Side-chain variation at an antibody interface with a Pseudoalteromonas sulfurtransferase

The surface covered by the binder comprised the end of a helix, the loop that followed it, and neighbouring strand and loop residues of a sulfurtransferase from Pseudoalteromonas. The binder was an antibody Fv of 238 residues. All structures and binding outcomes described here were predicted by computer, and none was measured.

Target sequence: MKIEVSQYFAMKLACETDCADVYQSMLTGQQDFVLIDVRSNEAYAKSHALGAVNIPTLQISELTMAQYSKAMPIVVYCWGPGCNGATKAAYKLAQMGYQVKEMVGGIHYWEDFERYPVNRRVSQAQN

Starting design: VH: QVQLVESGGGVVRPGRSLRLSCAASGFTFSDHNMNWVRQAPGKGLEWVAYINQFGQIEYYRDSVKGRFTISRDDSKNTLYLQMNSLRTEDTAVYYCARNDRVKDSSGNTTFVMDVWGLGTTVTVSS VL: DIVMTQSPLSLSVTPGEPASISCRSSQSLLFRKGLILLDWYLQKPGHSPQLLIYLASNRASGVPDRFSGSGSGTEYTLKISRVEAEDVGVYYCMQHILLPGTFGQGTKLEIK

Modelled complex:
Amino acid sequence: MKIEVSQYFAMKLACETDCADVYQSMLTGQQDFVLIDVRSNEAYAKSHALGAVNIPTLQISELTMAQYSKAMPIVVYCWGPGCNGATKAAYKLAQMGYQVKEMVGGIHYWEDFERYPVNRRVSQAQN
Amino acid sequence: QVQLVESGGGVVRPGRSLRLSCAASGFTFSDHNMNWVRQAPGKGLEWVAYINQFGQIEYYRDSVKGRFTISRDDSKNTLYLQMNSLRTEDTAVYYCARNDRVKDSSGNTTFVMDVWGLGTTVTVSS
Amino acid sequence: DIVMTQSPLSLSVTPGEPASISCRSSQSLLFRKGLILLDWYLQKPGHSPQLLIYLASNRASGVPDRFSGSGSGTEYTLKISRVEAEDVGVYYCMQHILLPGTFGQGTKLEIK
């Protein structure tokens, strides 16, 4: 069986991005995509990548995505390489007609390896 | 017509606070990163603060860090600058500026400050 | 901080003659894919600043072709091939490789 290896890797480059590229776009103000953390609301509130908004994979729908036109590029991430949650979210978004990429490495690589900035939200219920 | 209108400037004594507003109209405010740029009397332009379109990334000039806070309310199409602990050197005209996407001949994208307001004057004096 | 240094700070030009304004950065403004994050702004007397050149060499919409930008690394130049009366104002270079960016001191262009 003959497989076009270069085409496979071209598709991989088209569908994926990495933490460094995402972070660099933010540092320079060159970000032209929405970064979506597809983990649970609780996980997002505890710690999430700089500039990320939260739409859990199970909540991705025409309603929750209505705030974004189909022309808005989407980048998704989840926990990291041991989790296919970002791939599932990317597939769902692609079926809805969005231009989507997965940020390889997820929050674990972003926060723990690269030590890039994170945000968090303090719970109002404790006050 | 795309428009930015600043307000909230005035004359205050050192140590006091002011809040500047920038009302946006004629475009989808939530699609744009926003900036505050100031100009002291007879002086050049000075970039003060930046906020991304999602309100989750903010950058500040070192001289205002910890004293100034940029924020946005997309439901009101308004950008804000909260200025605390004002100093005489903060005296300036403050401009609101919108970022917009532009491309070079190779299709690469950058963001430029394409629309500016007319500015609002802040005077800090004893 | 990235320091942007303009030269000259003042320029007096006879209409129809060329003008050249230099801008030097304290470090490279080169971003990936060959992008140079250096823009030029013009502030006409009594007006807000307006974008003139972006990415070192691209004219903004509506900017006459007598304006051109060039440069790389840490050295950049704005040229006006034939100065007209409407070109009077203060010209600023501005870097945005590190946000918030920084402007040069400005170059005041006057008609002789």

Binder residues carry the prefix H: for the heavy chain or L: for the light chain, and target residues have none. Numbering is sequential along each chain and follows no antibody convention.

In the starting design, CDR-H2 lay against Met26, Phe33, Val34, Leu50 and Gly51, while CDR-H3 met the loop from Gln30 to Asp32. The light chain covered Asp21, Gln24 and Thr28 on the helix and also reached Gln30. Each candidate carried one swap and was compared with the parent, meaning the best design up to that point.

1. In the H:Q56H variant, the binder's predicted hold on the target was weaker. H:Gln56, in CDR-H2, had rested against the loop residue Gly51, whereas the histidine candidate could not be placed reliably on the target. A rigid ring may have fitted less easily than a flexible amide against the exposed backbone of a glycine.

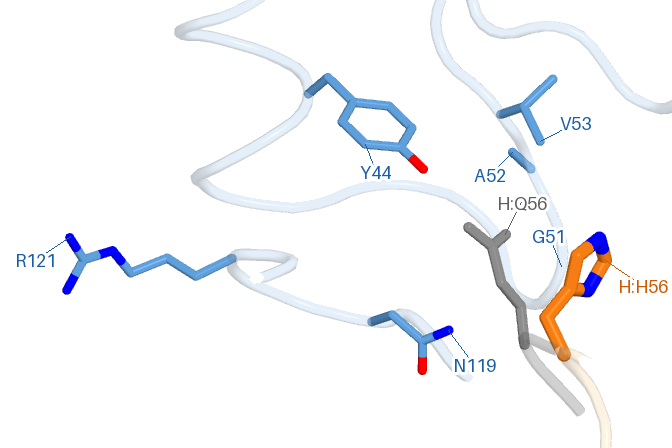
The H:Q56H swap near target Gly51, Ala52 and Val53, with the old side chain in gray, the new one in orange and target residues in blue. Throughout, dashed lines are the polar contacts of just the one model drawn; a bond that most other predictions lack is treated as absent in the text.

2. With L:I97Y in place, the binder was predicted to underperform the parent. L:Ile97, in CDR-L3, had only grazed Leu27 and Thr28 at the end of the helix. No dependable arrangement emerged for the candidate, so crowding by the larger tyrosine remained only a possible explanation.

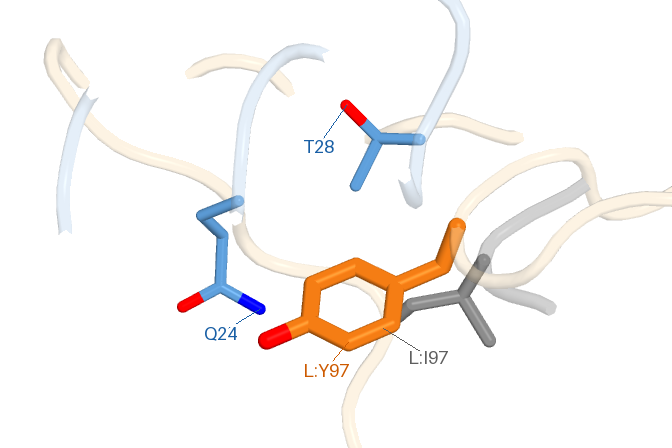
The L:I97Y swap, shown with target Gln24 and Thr28.

3. H:F111L lowered computed binding relative to the parent. In CDR-H3, H:Phe111 had hydrogen-bonded to Gln30 through its backbone and lain along Gln30, Gln31 and Asp32. The candidate's placement was uncertain, but a shorter, branched leucine plausibly covered less of this polar loop while offering no polar group in exchange.

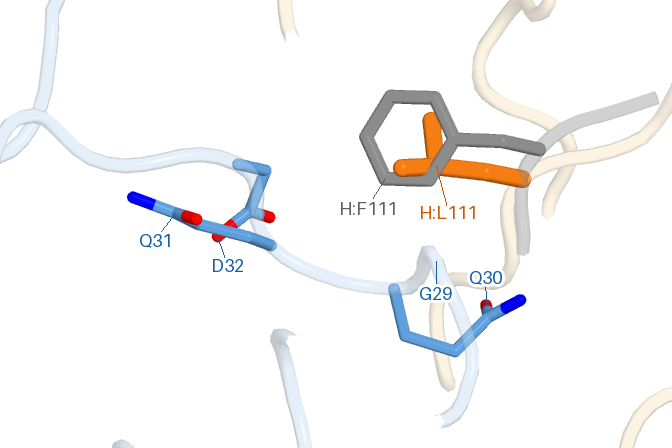
The H:F111L swap beside the target loop from Gly29 to Asp32.

4. The H:Y50D variant, as modelled, bound the target far worse. H:Tyr50, in CDR-H2, had made only marginal contact with Gly29, too little to account for so large a loss, and the candidate gave no trustworthy complex. Aspartate may have removed aromatic support for the binding loops and put a charge where water could not easily reach it.

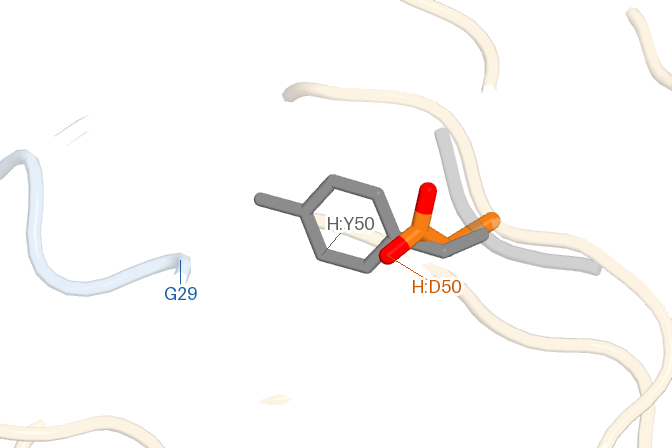
The H:Y50D variant laid onto the earlier design's pose, with target Gly29.

5. H:F54I counted as a loss for predicted binding. The ring of H:Phe54, in CDR-H2, had sat against the hydrophobic pair Phe33 and Val34, while the contacts of isoleucine could not be established. Since both side chains are nonpolar, the result suggested that this patch favored the reach and flat face of a ring.

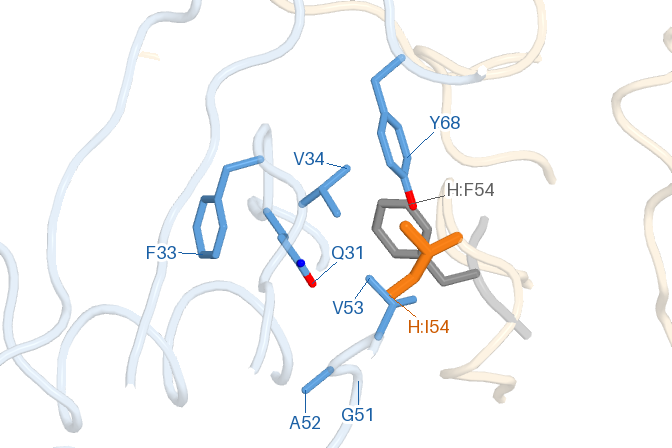
The H:F54I swap among target Phe33, Val34, Val53 and Tyr68.

6. In the H:T110S variant, the modelled hold on the target was essentially unchanged, and the parent was retained. Threonine and serine at this CDR-H3 position both formed a hydrogen bond to Gln30. The methyl group that distinguishes them therefore seemed to contribute little in this setting.

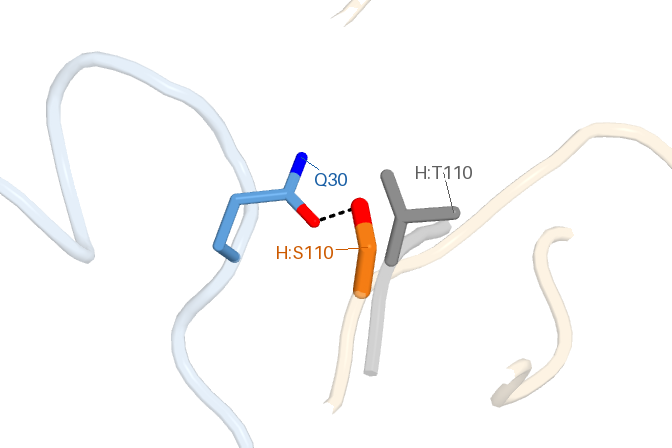
The H:T110S swap next to target Gln30.

7. With L:R32S in place, the binder fell short of the parent in predicted binding. L:Arg32, in CDR-L1, had leaned on Asp21 of the helix and formed a salt bridge with it. Serine is short and uncharged, so loss of that pairing was a likely cause, although the candidate's binding geometry was unresolved.

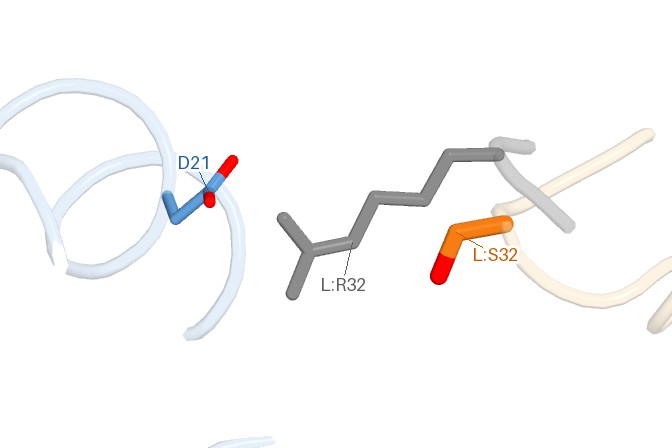
The L:R32S swap, shown with target Asp21.

8. H:Y50F brought computed binding below that of the parent. The light touch of H:Tyr50 on Gly29 again explained little, and no secure placement was found for the candidate. Phenylalanine lacks only the hydroxyl and cost less than aspartate had, which suggested that both the hydroxyl and the ring of tyrosine were useful.

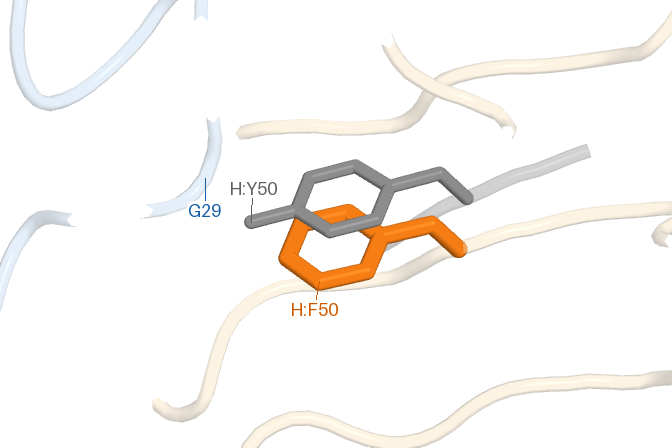
The H:Y50F swap near target Gly29.

9. The H:F111Y variant was predicted to bind the target worse. Tyrosine preserved the ring that had lain along Gln30 to Asp32, yet the complex could not be modelled with confidence. A hydroxyl fixed at the tip of a rigid ring may have lacked either room or a suitably placed partner.

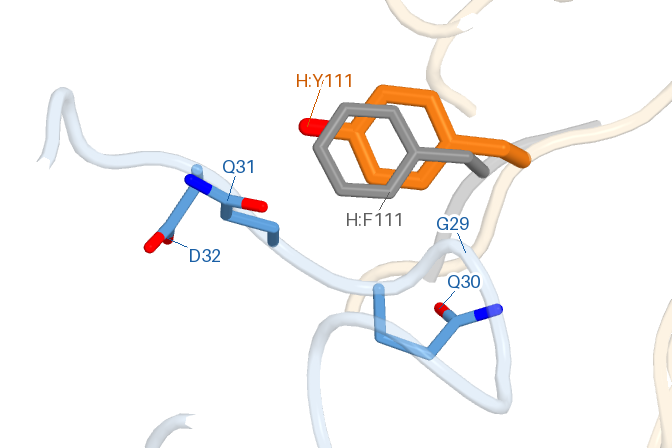
The H:F111Y swap alongside target Gly29, Gln30, Gln31 and Asp32.

10. H:Q56T counted as a large gain for predicted binding, and this candidate became the parent. Threonine kept the packing that glutamine had made with Gly51 and added a hydrogen bond to its backbone. Elsewhere, L:Arg32 gained hydrogen bonds to Ser25 and the backbone of Asp21. The short, branched threonine probably held its polar group at a distance that neither glutamine nor histidine matched, and may have helped the whole Fv to settle.

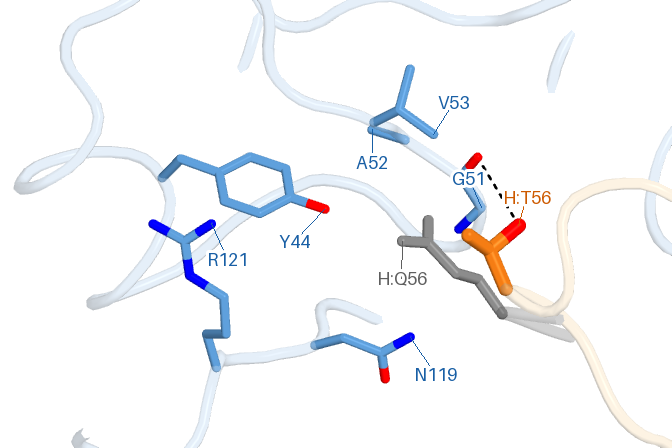
The H:Q56T swap, shown with target Tyr44, Gly51, Ala52 and Val53.

11. In the H:F111K variant, the predicted hold on the target was stronger, and the swap was carried forward. Lysine gave up the ring's packing, kept the bond from its own backbone to Gln30, and added a hydrogen bond to the backbone of Gln31. H:Asn33 also gained a bond to the backbone of Gly29, while contacts lapsed between H:Phe54 and Tyr68, L:Arg32 and Ser25, and L:Leu37 and Gln30. A flexible hydrogen-bond donor seemed to suit this polar loop better than leucine or tyrosine, although those were tried on an earlier parent. No salt bridge with Asp32 was seen.

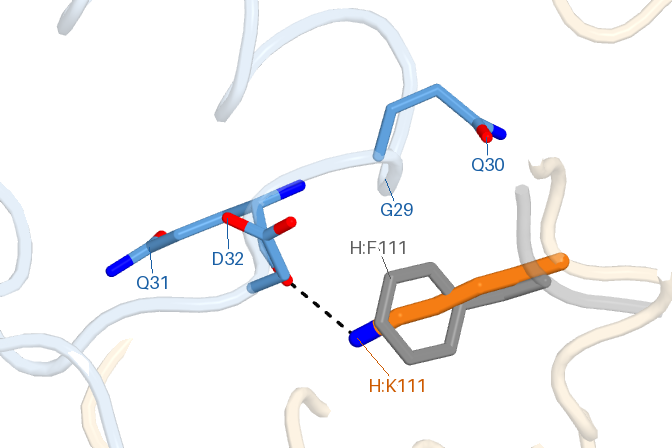
The H:F111K swap at the target loop spanning Gly29 to Asp32.

12. With H:Y59V in place, the binder was expected to underperform the parent. H:Tyr59, in CDR-H2, had both pressed against Met26 and hydrogen-bonded to its backbone, whereas valine made no consistent contact with the target. Valine has no hydroxyl and was presumably too short to reach the helix.

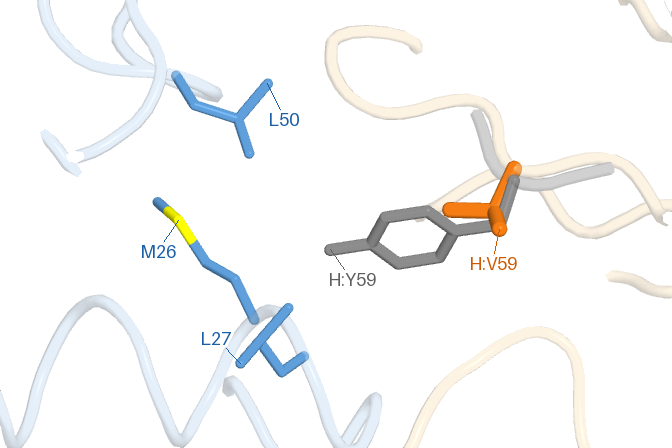
The H:Y59V swap near target Met26, Leu27 and Leu50.

13. H:N52F sent computed binding far below that of the parent. H:Asn52, in CDR-H2, had only brushed Gln31, and the phenylalanine candidate had no well-defined position on the target. Losing so slight a contact was unlikely to explain the result. More plausibly, the bulky ring disturbed a loop that also carried H:Phe54, H:Thr56 and H:Ile57.

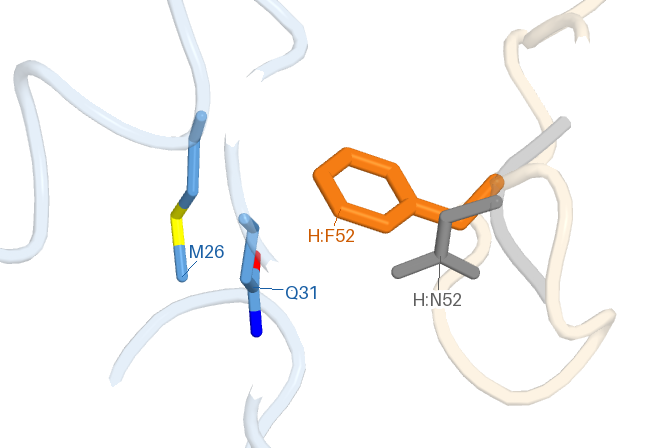
The H:N52F swap, shown with target Met26 and Gln31.

14. The H:T110V variant, as modelled, bound the target better and became the parent. Valine has nearly the shape of threonine, with a methyl in place of the hydroxyl, and it reduced the hydrogen bond with Gln30 to a glancing contact. The contacts thus did not explain the gain. Together with the neutral serine result, it suggested that this bond may not have repaid the cost of stripping water from a hydroxyl.

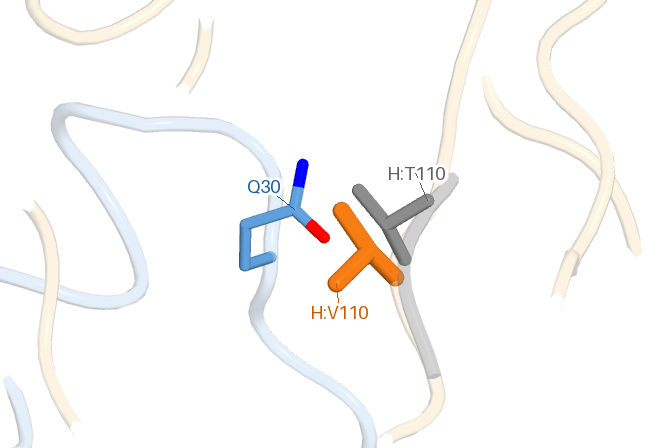
The H:T110V swap beside target Gln30.

15. L:L99W amounted to a large loss for predicted binding. L:Leu99, in CDR-L3, had nestled against Thr28 and formed a backbone-to-backbone hydrogen bond with Leu27. Tryptophan kept neither interaction and scarcely reached Leu27, and the neighbouring L:Leu98 lost its packing on that residue. The large indole probably pushed the loop away from the helix.

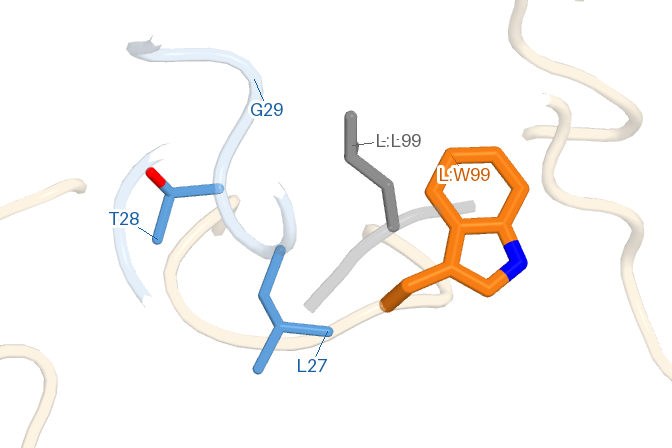
The L:L99W swap near target Leu27, Thr28 and Gly29.

16. In the L:L99F variant, the computed hold on the target was far weaker. Phenylalanine did pack against Leu27 and Gly29, but without leucine's backbone bond or its contact with Thr28. L:Leu37 also lost its packing on Thr28, as did L:Leu98 on Leu27. As with tryptophan, an aromatic side chain appeared to unseat the surrounding interface, and its new contacts did not compensate.

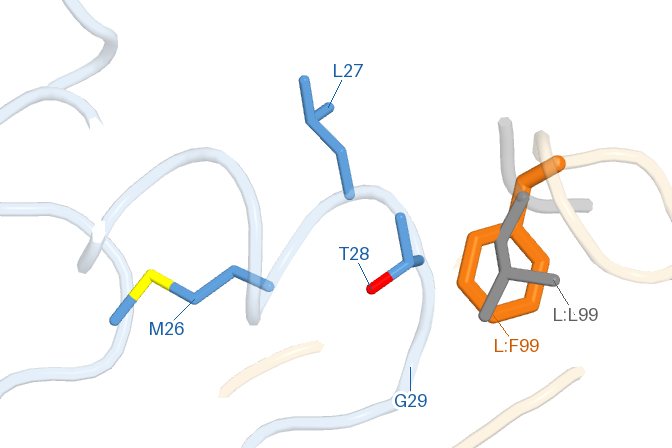
The L:L99F swap alongside target Met26 to Gly29.

17. With L:L98K in place, the binder roughly matched the parent in predicted binding, and the swap was not kept. L:Leu98, in CDR-L3, had lain against Leu27, which lysine only skimmed. That packing seemed to matter little by itself, implying that its loss was not the main cost of the two swaps at L:Leu99.

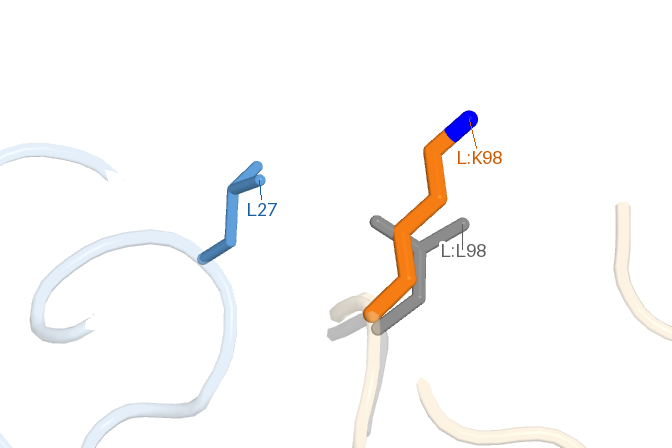
The L:L98K swap next to target Leu27.

The best design overall was candidate 14, which combined H:Q56T, H:F111K and H:T110V. It was predicted to bind far better than the starting design, and its interface was modelled with confidence.

Final design: VH: QVQLVESGGGVVRPGRSLRLSCAASGFTFSDHNMNWVRQAPGKGLEWVAYINQFGTIEYYRDSVKGRFTISRDDSKNTLYLQMNSLRTEDTAVYYCARNDRVKDSSGNTVKVMDVWGLGTTVTVSS VL: DIVMTQSPLSLSVTPGEPASISCRSSQSLLFRKGLILLDWYLQKPGHSPQLLIYLASNRASGVPDRFSGSGSGTEYTLKISRVEAEDVGVYYCMQHILLPGTFGQGTKLEIK

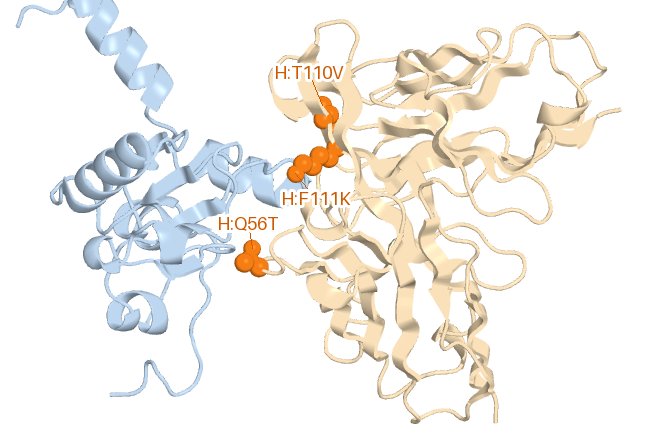
The whole final complex, with the target in pale blue, the binder in pale orange and the side chains that differ from the start as orange spheres.

Taken together, the predictions favored a binder that hydrogen-bonded to the target's exposed backbone: H:Thr56 to Gly51, H:Tyr59 to Met26, H:Lys111 to Gln31, H:Asn33 to Gly29, and the main chain of L:Leu99 to Leu27. Among the side chains compared, this meant a short hydroxyl-bearing residue at H:56, the reach of tyrosine at H:59, a long flexible donor at H:111 and leucine at L:99. Around these bonds, the predictions preferred a ring at H:54 against Phe33, Val34 and Met72, tyrosine at H:50 over Gly29, and a small nonpolar residue at H:110. H:Ile57, L:Phe31 and L:Leu37 supplied further packing but were never varied. Arginine was preferred to serine at L:32 in the starting design, although its salt bridge was not among the final contacts, and L:98 tolerated lysine.

The changes most to be avoided, according to the predictions, were aromatic bulk at L:99 or H:52 and aspartate at H:50, with a smaller penalty for tyrosine at L:97. Several of these positions had hardly touched the target, so a sparse contact was no sign that a residue could be freely replaced.